# A nanobody around the leucine loop of an inhibitor I9 domain

A leucine in a loop of the target, an inhibitor I9 domain-containing protein from Sordariomycetes, nestles among the CDR1, CDR3 and framework side chains of the starting nanobody. All structures and outcomes here are computed predictions, with no binding measured.

Target: MPTYIVTCKDDASPEQVESAKQHAKDQGGKITHEYSLIKGFAVEYPSDAVQTLESHEHVKAVEADQEVRTQ

Starting nanobody: QVQLVESGGGMVQPGGSLRLSCAASGFTLGIHLMSWVRRAPGKGPEWVSTIFIRSGFISYADSVKGRFTISRDNAKNTLYLQMNSLKPEDTALYYCATEDHHHHHSEGHWGQGTQVTVSS

A model of the two together, with the target as the first chain:
């Protein structure tokens, strides 16, 4: 499963951030990191289900955590 | 060991621009992200913008989106914040901060901050 960076809306409460994380876990995701400087988390998540995170009420953005390659 | 030094703050009038710099030294391992965080008078810390080191993904607080641009120069280990269309509400001490992978939620490396004052 690819890793995604999920950021929550600025006005999301800690409970709403936890709700987004729980939603990701319920869909089979595995939380790999919880950020402290930004409301968000990293999650290993099925790529065919990413839209369920993107559409979540308290989620601001979902972005693949892929290495930037400059070769 | 790790040092973050912010610069570029100052006084500007509403509608003005400033560019903040954050010079990082002593950096080696495990950095997930770099952020700008600001602290206005009488308020707690407010997140402004983050760039994720591995992916290059960038996120902004709604209050600054469209006005501020975060960037970094990997070769120089320097983070920038271009601030345009500044408002009195942007008056704050601006910190550069990092967050380590798997170590501490509150354990980041913070600079001393650079003061931005937007006033007539």
């Amino acid at each position: 499963m690819p890793t995604y960076i999920v950021t929550c809306k600025d006005d999301a409460s800690p409970e709403q951030v936890e709700s987004a994380k729980q939603h990701a876990k319920d869909q089979g995701g595995k939380i790999t990191h919880e950020y402290s400087l930004i409301k968000g988390f990293a999650v290993e998540y099925p790529s065919d289900a990413v839209q369920t995170l993107e559409s979540h009420e308290h989620v601001k953005a979902v972005e693949a955590d892929q290495e930037v390659r400059t070769q | 060991q790790v040092q973050l030094v912010e610069s570029g703050g100052g006084m500007v009038q509403p509608g003005g621009s400033l560019r903040l710099s954050c010079a990082a030294s002593g950096f080696t391992l495990g950095i997930h992200l770099m952020s700008w965080v600001r602290r206005a008078p009488g308020k707690g810390p407010e997140w402004v913008s983050t760039i994720f080191i591995r992916s290059g993904f960038i996120s902004y607080a709604d209050s600054v989106k469209g006005r501020f641009t975060i960037s970094r120069d990997n070769a120089k280990n320097t983070l920038y914040l271009q601030m345009n269309s500044l408002k009195p509400e942007d008056t704050a001490l601006y910190y550069c901060a990092t967050e380590d992978h798997h170590h501490h939620h509150s354990e980041g490396h913070w600079g001393q901050g650079t003061q931005v004052t937007v006033s007539s």

Numbering is sequential along each chain, making that leucine target Leu37. Mutations are always in the binder, and each trial starts from the working design, the best so far.

## CDR2 and the target's strands

Trial 1 combines Ser55→Asn and Ile58→Lys. The serine grazes the target around Ala64, while the isoleucine makes no lasting contact. The variant scores level with the working design and is not kept. Asn55 hydrogen-bonds to the backbone of target Ala64, but binder Phe57 leaves target Ile5, so gains and losses may cancel.

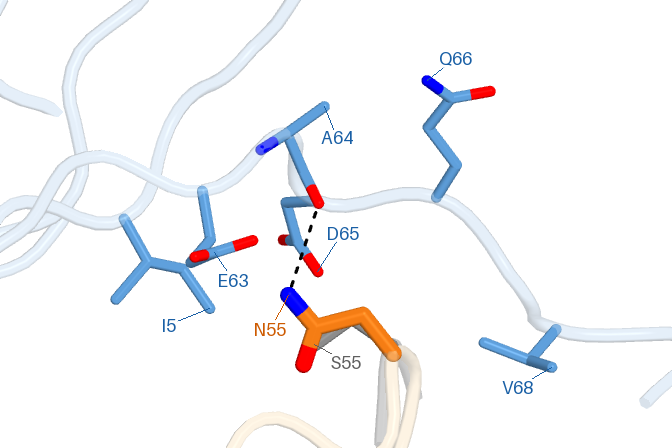
Ser55→Asn near target Ala64 and Asp65, with the old side chain gray, the new one orange and target residues blue. The close-ups each come from a single predicted structure, whose polar contacts are dashed; a bond that most other predictions lack is treated as absent in the text.

Trial 2 makes Arg54→Phe and Gly56→Tyr. The arginine forms a salt bridge with target Asp65 and a backbone hydrogen bond with target Val68, which the glycine brushes. The pair scores far below the working design. No reliable pose emerges, perhaps because the charge is lost or the rings crowd the loop.

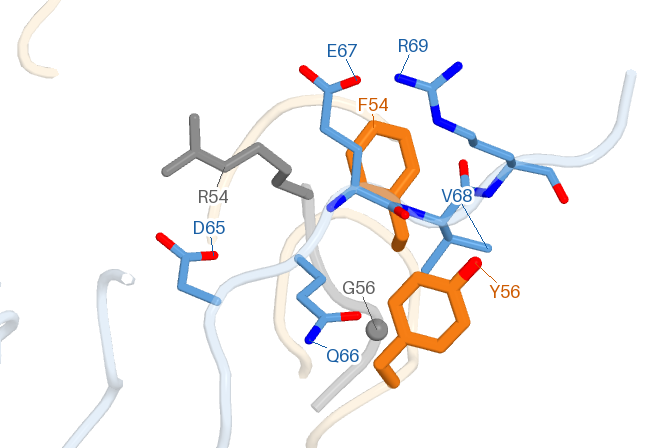
Arg54→Phe and Gly56→Tyr beside target Asp65 through Arg69.

Trial 3 introduces Phe52→Tyr, Phe57→Tyr and Ser106→Tyr. Phe52 lies against target Ile5, Tyr35 and Ile38, Phe57 meets target Ile5 and Glu63, and Ser106 skims target Ser36. These mutations are expected to reduce affinity sharply. The binder's placement becomes uncertain; burying a hydroxyl at position 52 could be costly.

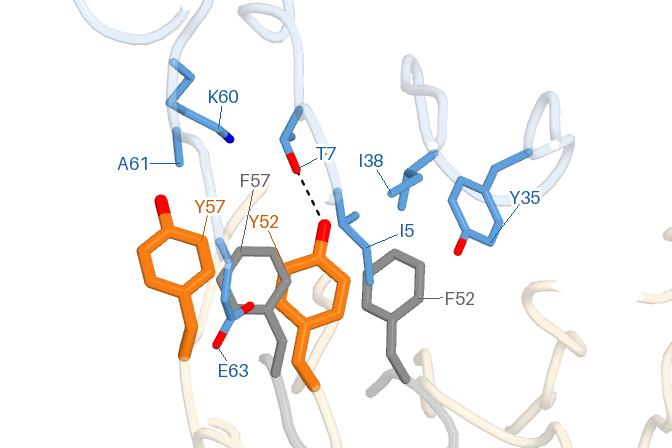
Phe52→Tyr and Phe57→Tyr with target Ile5, Tyr35, Ile38 and Glu63.

Trial 4 tries Phe52→Leu at that same hydrophobic patch, with His32→Ala and Ser106→Arg. The histidine rests on target His33, and the serine lies near target Ser36. The set is expected to hurt badly. There is no dependable pose, though the smaller side chains at 32 and 52 plausibly leave gaps.

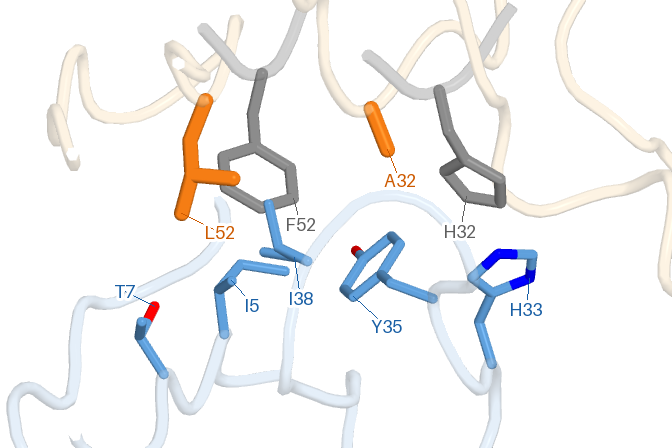
Phe52→Leu and His32→Ala with target Ile5, His33, Tyr35 and Ile38.

## The leucine loop and the acidic stretch

Trial 5 pairs Phe52→Tyr, again at the hydrophobic patch, with Glu99→Met. The glutamate hydrogen-bonds to target Ser36 and to the backbone of target Ser36 and Leu37. The result scores far below the working design. Its pose is unresolved, and methionine's inability to match those bonds may contribute.

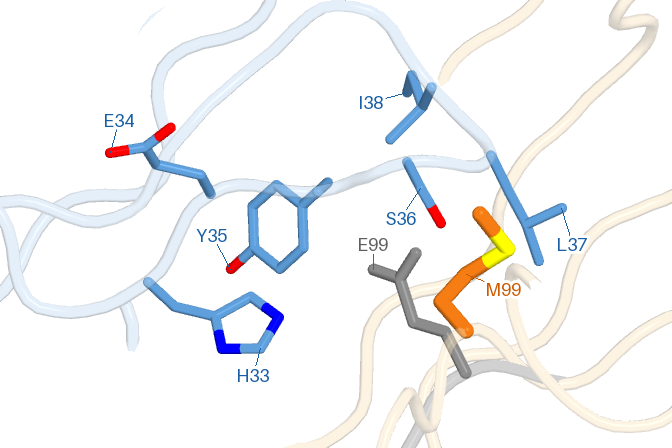
Glu99→Met beside target Tyr35, Ser36 and Leu37.

In trial 6, Ser55→Glu and Asp100→Asn replace residues that lightly touch the target around Asp65 and His33, respectively. A large reduction in affinity is expected. Glu55 presses against target Asp65 while Asn100 stays peripheral, suggesting repulsion between like charges.

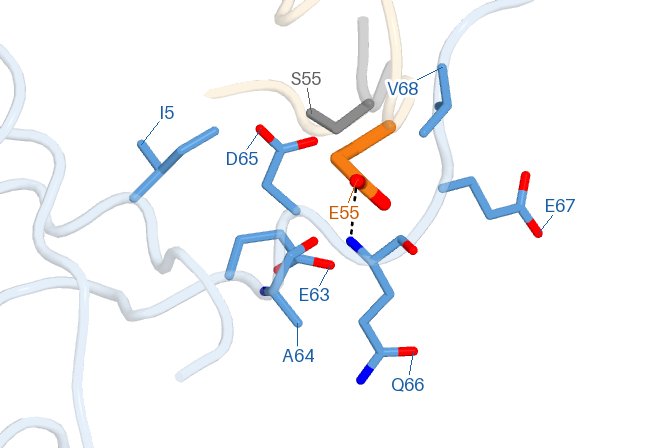
Ser55→Glu near target Glu63, Asp65 and Glu67.

Trial 7 brings Arg54→His, Thr98→Leu and Glu99→Leu. Arg54 pairs with target Asp65, Thr98 grazes target Leu37, and Glu99 bonds to that loop's backbone. The combination is expected to hurt severely. The binder cannot be placed reliably, possibly because polar anchors on both sides weaken together.

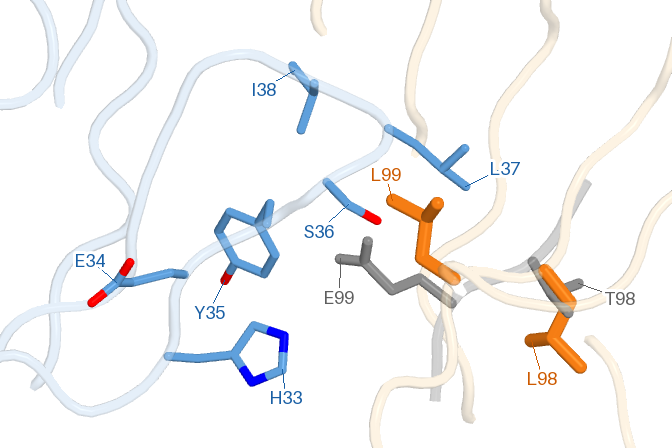
Glu99→Leu and Thr98→Leu with target Tyr35, Ser36 and Leu37.

Trial 8 makes Leu33→Phe, Ser55→Asn and His105→Ile. Leu33 contacts target Tyr35 and Leu37, Ser55 skims target Ala64, and His105 leans on target Glu34. This variant scores below the working design. Phe33 also reaches target Ile38 and Asn55 bonds to target Glu63, but the pose shifts, parting binder Ser35 from target Leu37 and binder Trp47 from target Ile38. The larger ring may unseat the loop.

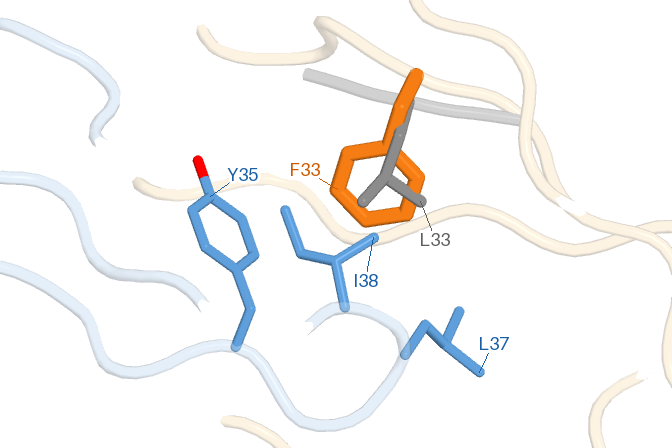
Leu33→Phe with target Tyr35, Leu37 and Ile38.

Trial 9 couples Arg54→Gln, at the salt bridge to target Asp65, with Ser106→Thr, on the fringe of target Ser36. Affinity is expected to be greatly reduced. No trustworthy pose results, and the missing positive charge is one possible cause.

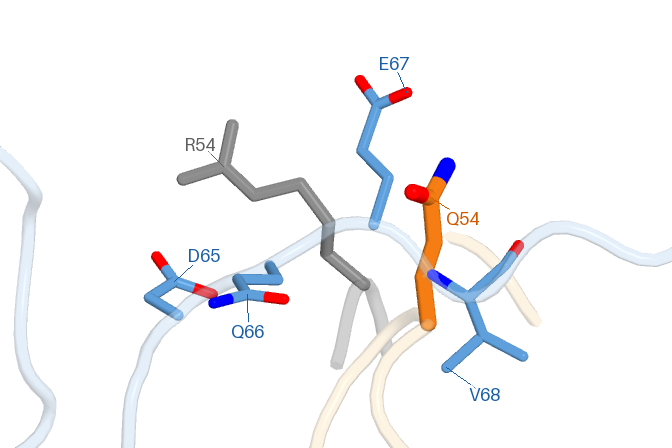
Arg54→Gln beside target Asp65 through Val68.

Trial 10 combines Phe57→Met, Ser59→Gly and Ala97→Pro. Phe57 covers target Ile5 and Glu63, Ser59 brushes target Ile38, and Ala97 touches target Leu37. The trio scores far below the working design. The pose is uncertain; glycine and proline might disturb the binder's own strands.

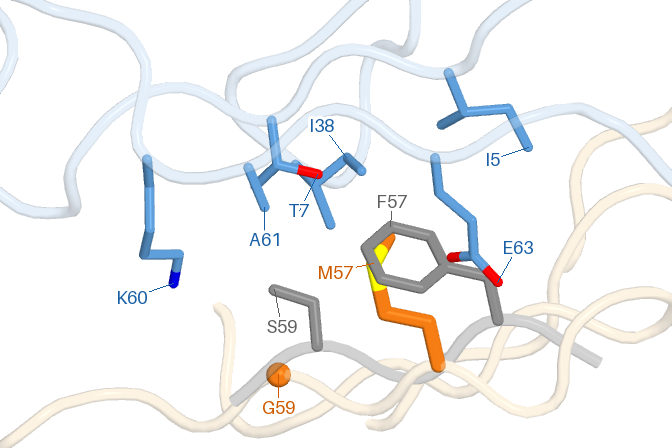
Phe57→Met and Ser59→Gly with target Ile5, Ile38, Lys60 and Glu63.

Trial 11 joins Ser55→Asn with Gly108→Val. The serine sits loosely by target Ala64, and the glycine has no steady partner. The pair scores far above the working design and replaces it. Asn55 bonds to the backbone of target Ala64 and Val108 meets target Leu37, although binder Glu99 loses its bond to the side chain of target Ser36. Since Asn55 brings no net gain in trial 1, added hydrophobic cover from valine is the likelier explanation, but neither mutation is tested alone.

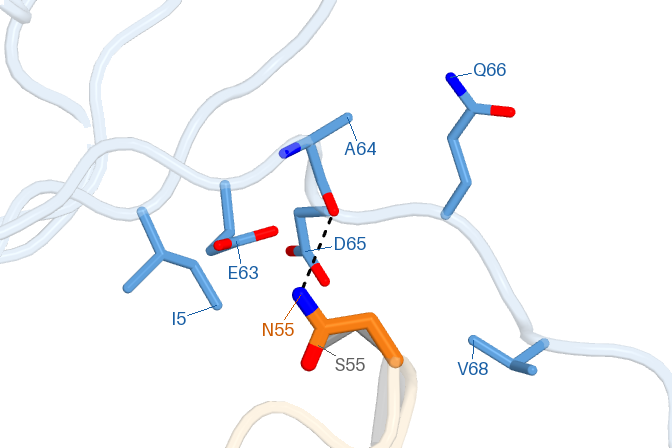
Ser55→Asn with target Glu63, Ala64 and Asp65.

## Where CDR1 and CDR2 meet the target

Trial 12 makes Thr50→Phe and Asn55→Lys. The threonine touches target Ile38, and the asparagine holds the backbone of target Ala64. The change is expected to hurt greatly. No clear pose is found; a bulky ring may not fit beside the target's loop.

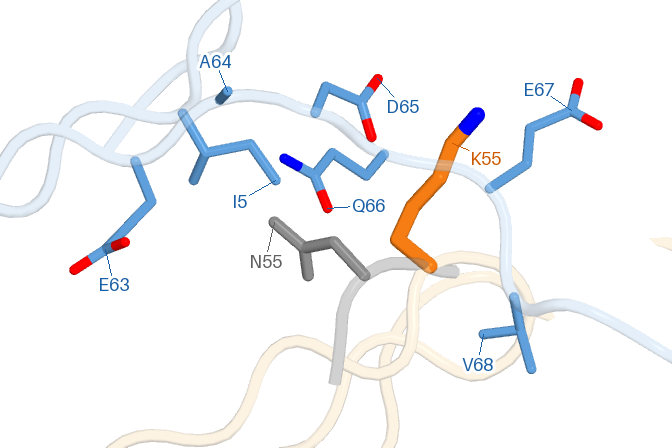
Asn55→Lys near target Glu63, Ala64 and Asp65.

Trial 13 introduces Ser35→Ile, Phe57→Asn and Val108→Leu. Ser35 and Val108 flank target Leu37, while Phe57 now rests on target Ala61 and Glu63. The variant scores far below the working design. Its placement is unreliable, so crowding around the target leucine and loss of aromatic packing remain conjectures.

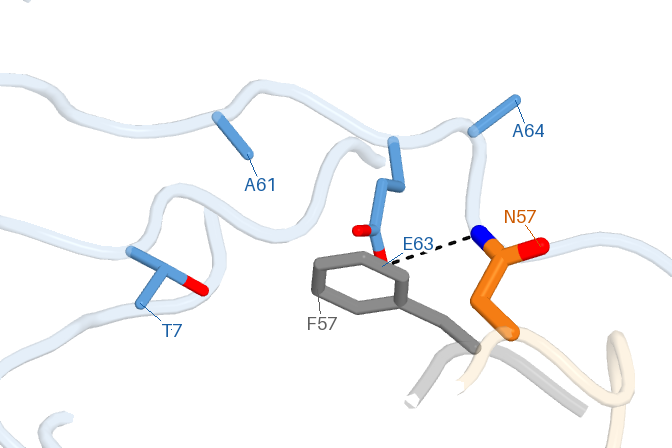
Phe57→Asn with target Ala61 and Glu63.

Trial 14 tests Asn55→Ile and Phe57→Tyr, at the bond to target Ala64 and the contact with target Ala61 and Glu63. Together they are expected to reduce affinity. Ile55 lies against target Ile5, Asp65 and Gln66, and Tyr57 retains only target Glu63. Nonpolar contact may be a poor substitute for the hydrogen bond.

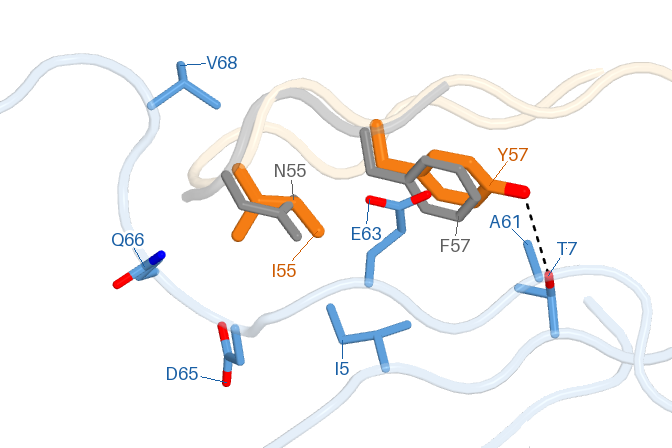
Asn55→Ile and Phe57→Tyr with target Ile5, Ala61, Glu63 and Asp65.

Trial 15 alters CDR1 through His32→Asp, Leu33→Phe and Ser35→Arg. The original residues line target His33, Tyr35 and Leu37. This set scores far below the working design. The complex has no settled pose, possibly because arginine puts bulk and charge against the target leucine.

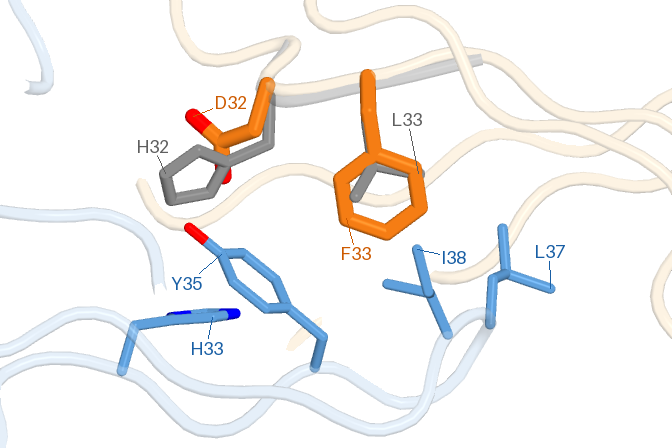
Leu33→Phe and His32→Asp with target His33, Tyr35 and Leu37.

Trial 16 makes Leu33→Met, Arg54→Lys and Glu99→Gln. Leu33 and Glu99 engage target Tyr35 and Leu37, while Arg54 now touches target Glu67 and bonds backbone to backbone with target Val68. The mutations are expected to reduce affinity steeply. Met33 adds target Ile38, and Gln99 keeps the loop's backbone bonds while adding one to target Glu34. However, Lys54 lacks the bond to target Val68, and binder Thr50 leaves target Ile38. These modest exchanges do not readily explain so large a drop.

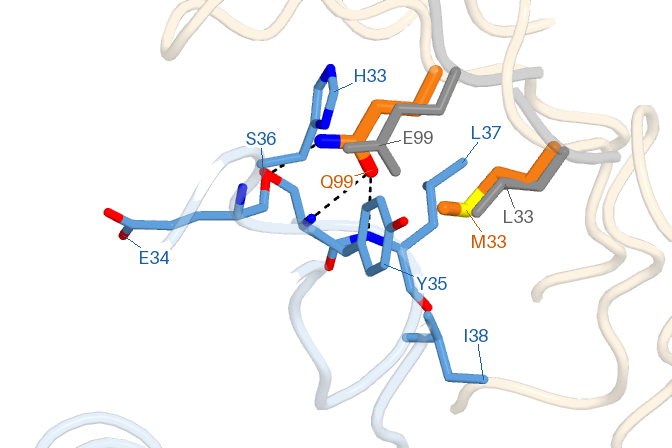
Glu99→Gln and Leu33→Met beside target Glu34 through Ile38.

## The rim of the interface

Trial 17 combines His32→Arg, His102→Ser and Ser106→Val. His32 rests on target His33, His102 has no steady contact, and Ser106 hydrogen-bonds to target His33 and the backbone of target Glu34. The set is expected to enhance affinity and is carried forward. Arg32 both touches and hydrogen-bonds to target His33, Val106 only skims the surface, and binder His101 gains contact with target Tyr35. Arginine's reach may compensate for the serine's lost bonds, though no mutation is isolated.

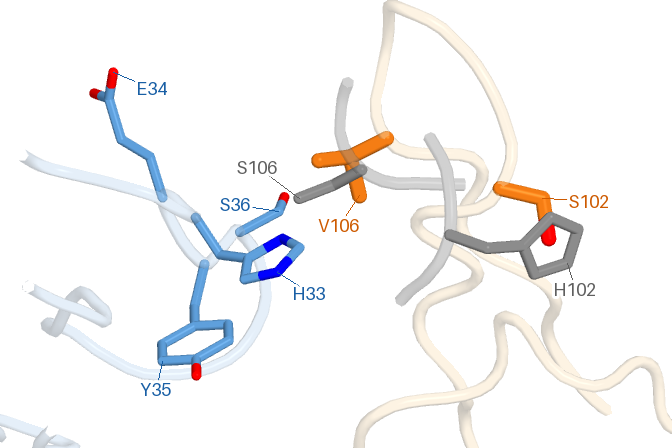
Ser106→Val and His102→Ser near target His33 through Ser36.

Trial 18 makes Leu29→Glu, Ile53→Leu and Ile58→Lys, all at positions without lasting target contact. They are expected to help, and are kept. The new residues also stay clear of the target, and binder Leu33 loses touch with target Leu37, so the contacts do not explain the gain.

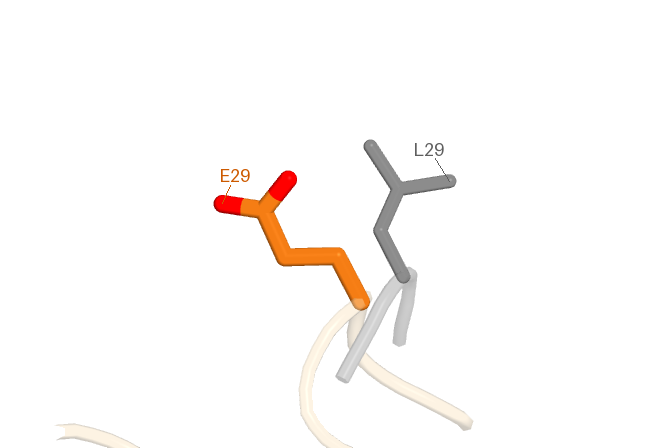
Leu29→Glu, with no target residue close enough to be drawn.

## The whole interface

The best design carries the mutations of trials 11, 17 and 18. It scores far above the start, and its interface is predicted with confidence.

Final nanobody: QVQLVESGGGMVQPGGSLRLSCAASGFTEGIRLMSWVRRAPGKGPEWVSTIFLRNGFKSYADSVKGRFTISRDNAKNTLYLQMNSLKPEDTALYYCATEDHSHHHVEVHWGQGTQVTVSS

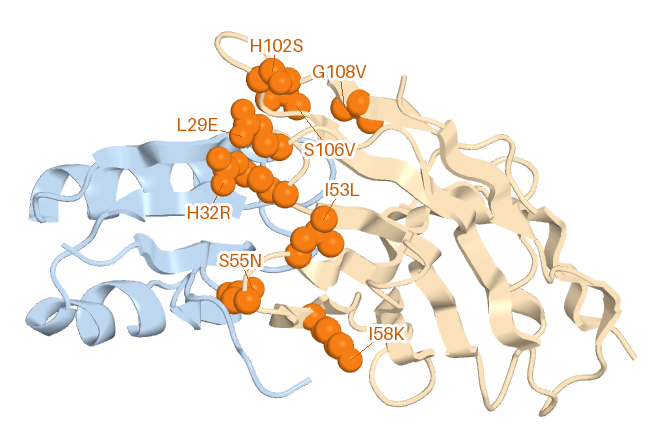
The final complex, with the target pale blue, the binder pale orange and side chains that differ from the start as orange spheres.

The predictions favor a close enclosure of target Leu37 by the binder's small Ser35 and Ala97 and hydrophobic Val108 and Trp110, with Glu99 bonding to the loop's backbone. Binder Trp47, Thr50 and Phe52 cover target Ile38, binder Leu33 meets target Tyr35, and binder Phe57 lies on target Glu63. At the edges, the favored binder residues are Arg32 bonding to target His33, Asn55 bonding to the backbone of target Ala64, and Arg54 beside the acidic stretch.

The predictions disfavor extra bulk at binder positions 33, 35 and 50, negative charge at 55, and replacement of Phe52, Arg54, Phe57 or Glu99, even by similar residues. Because every trial combines mutations, each of these preferences remains an inference.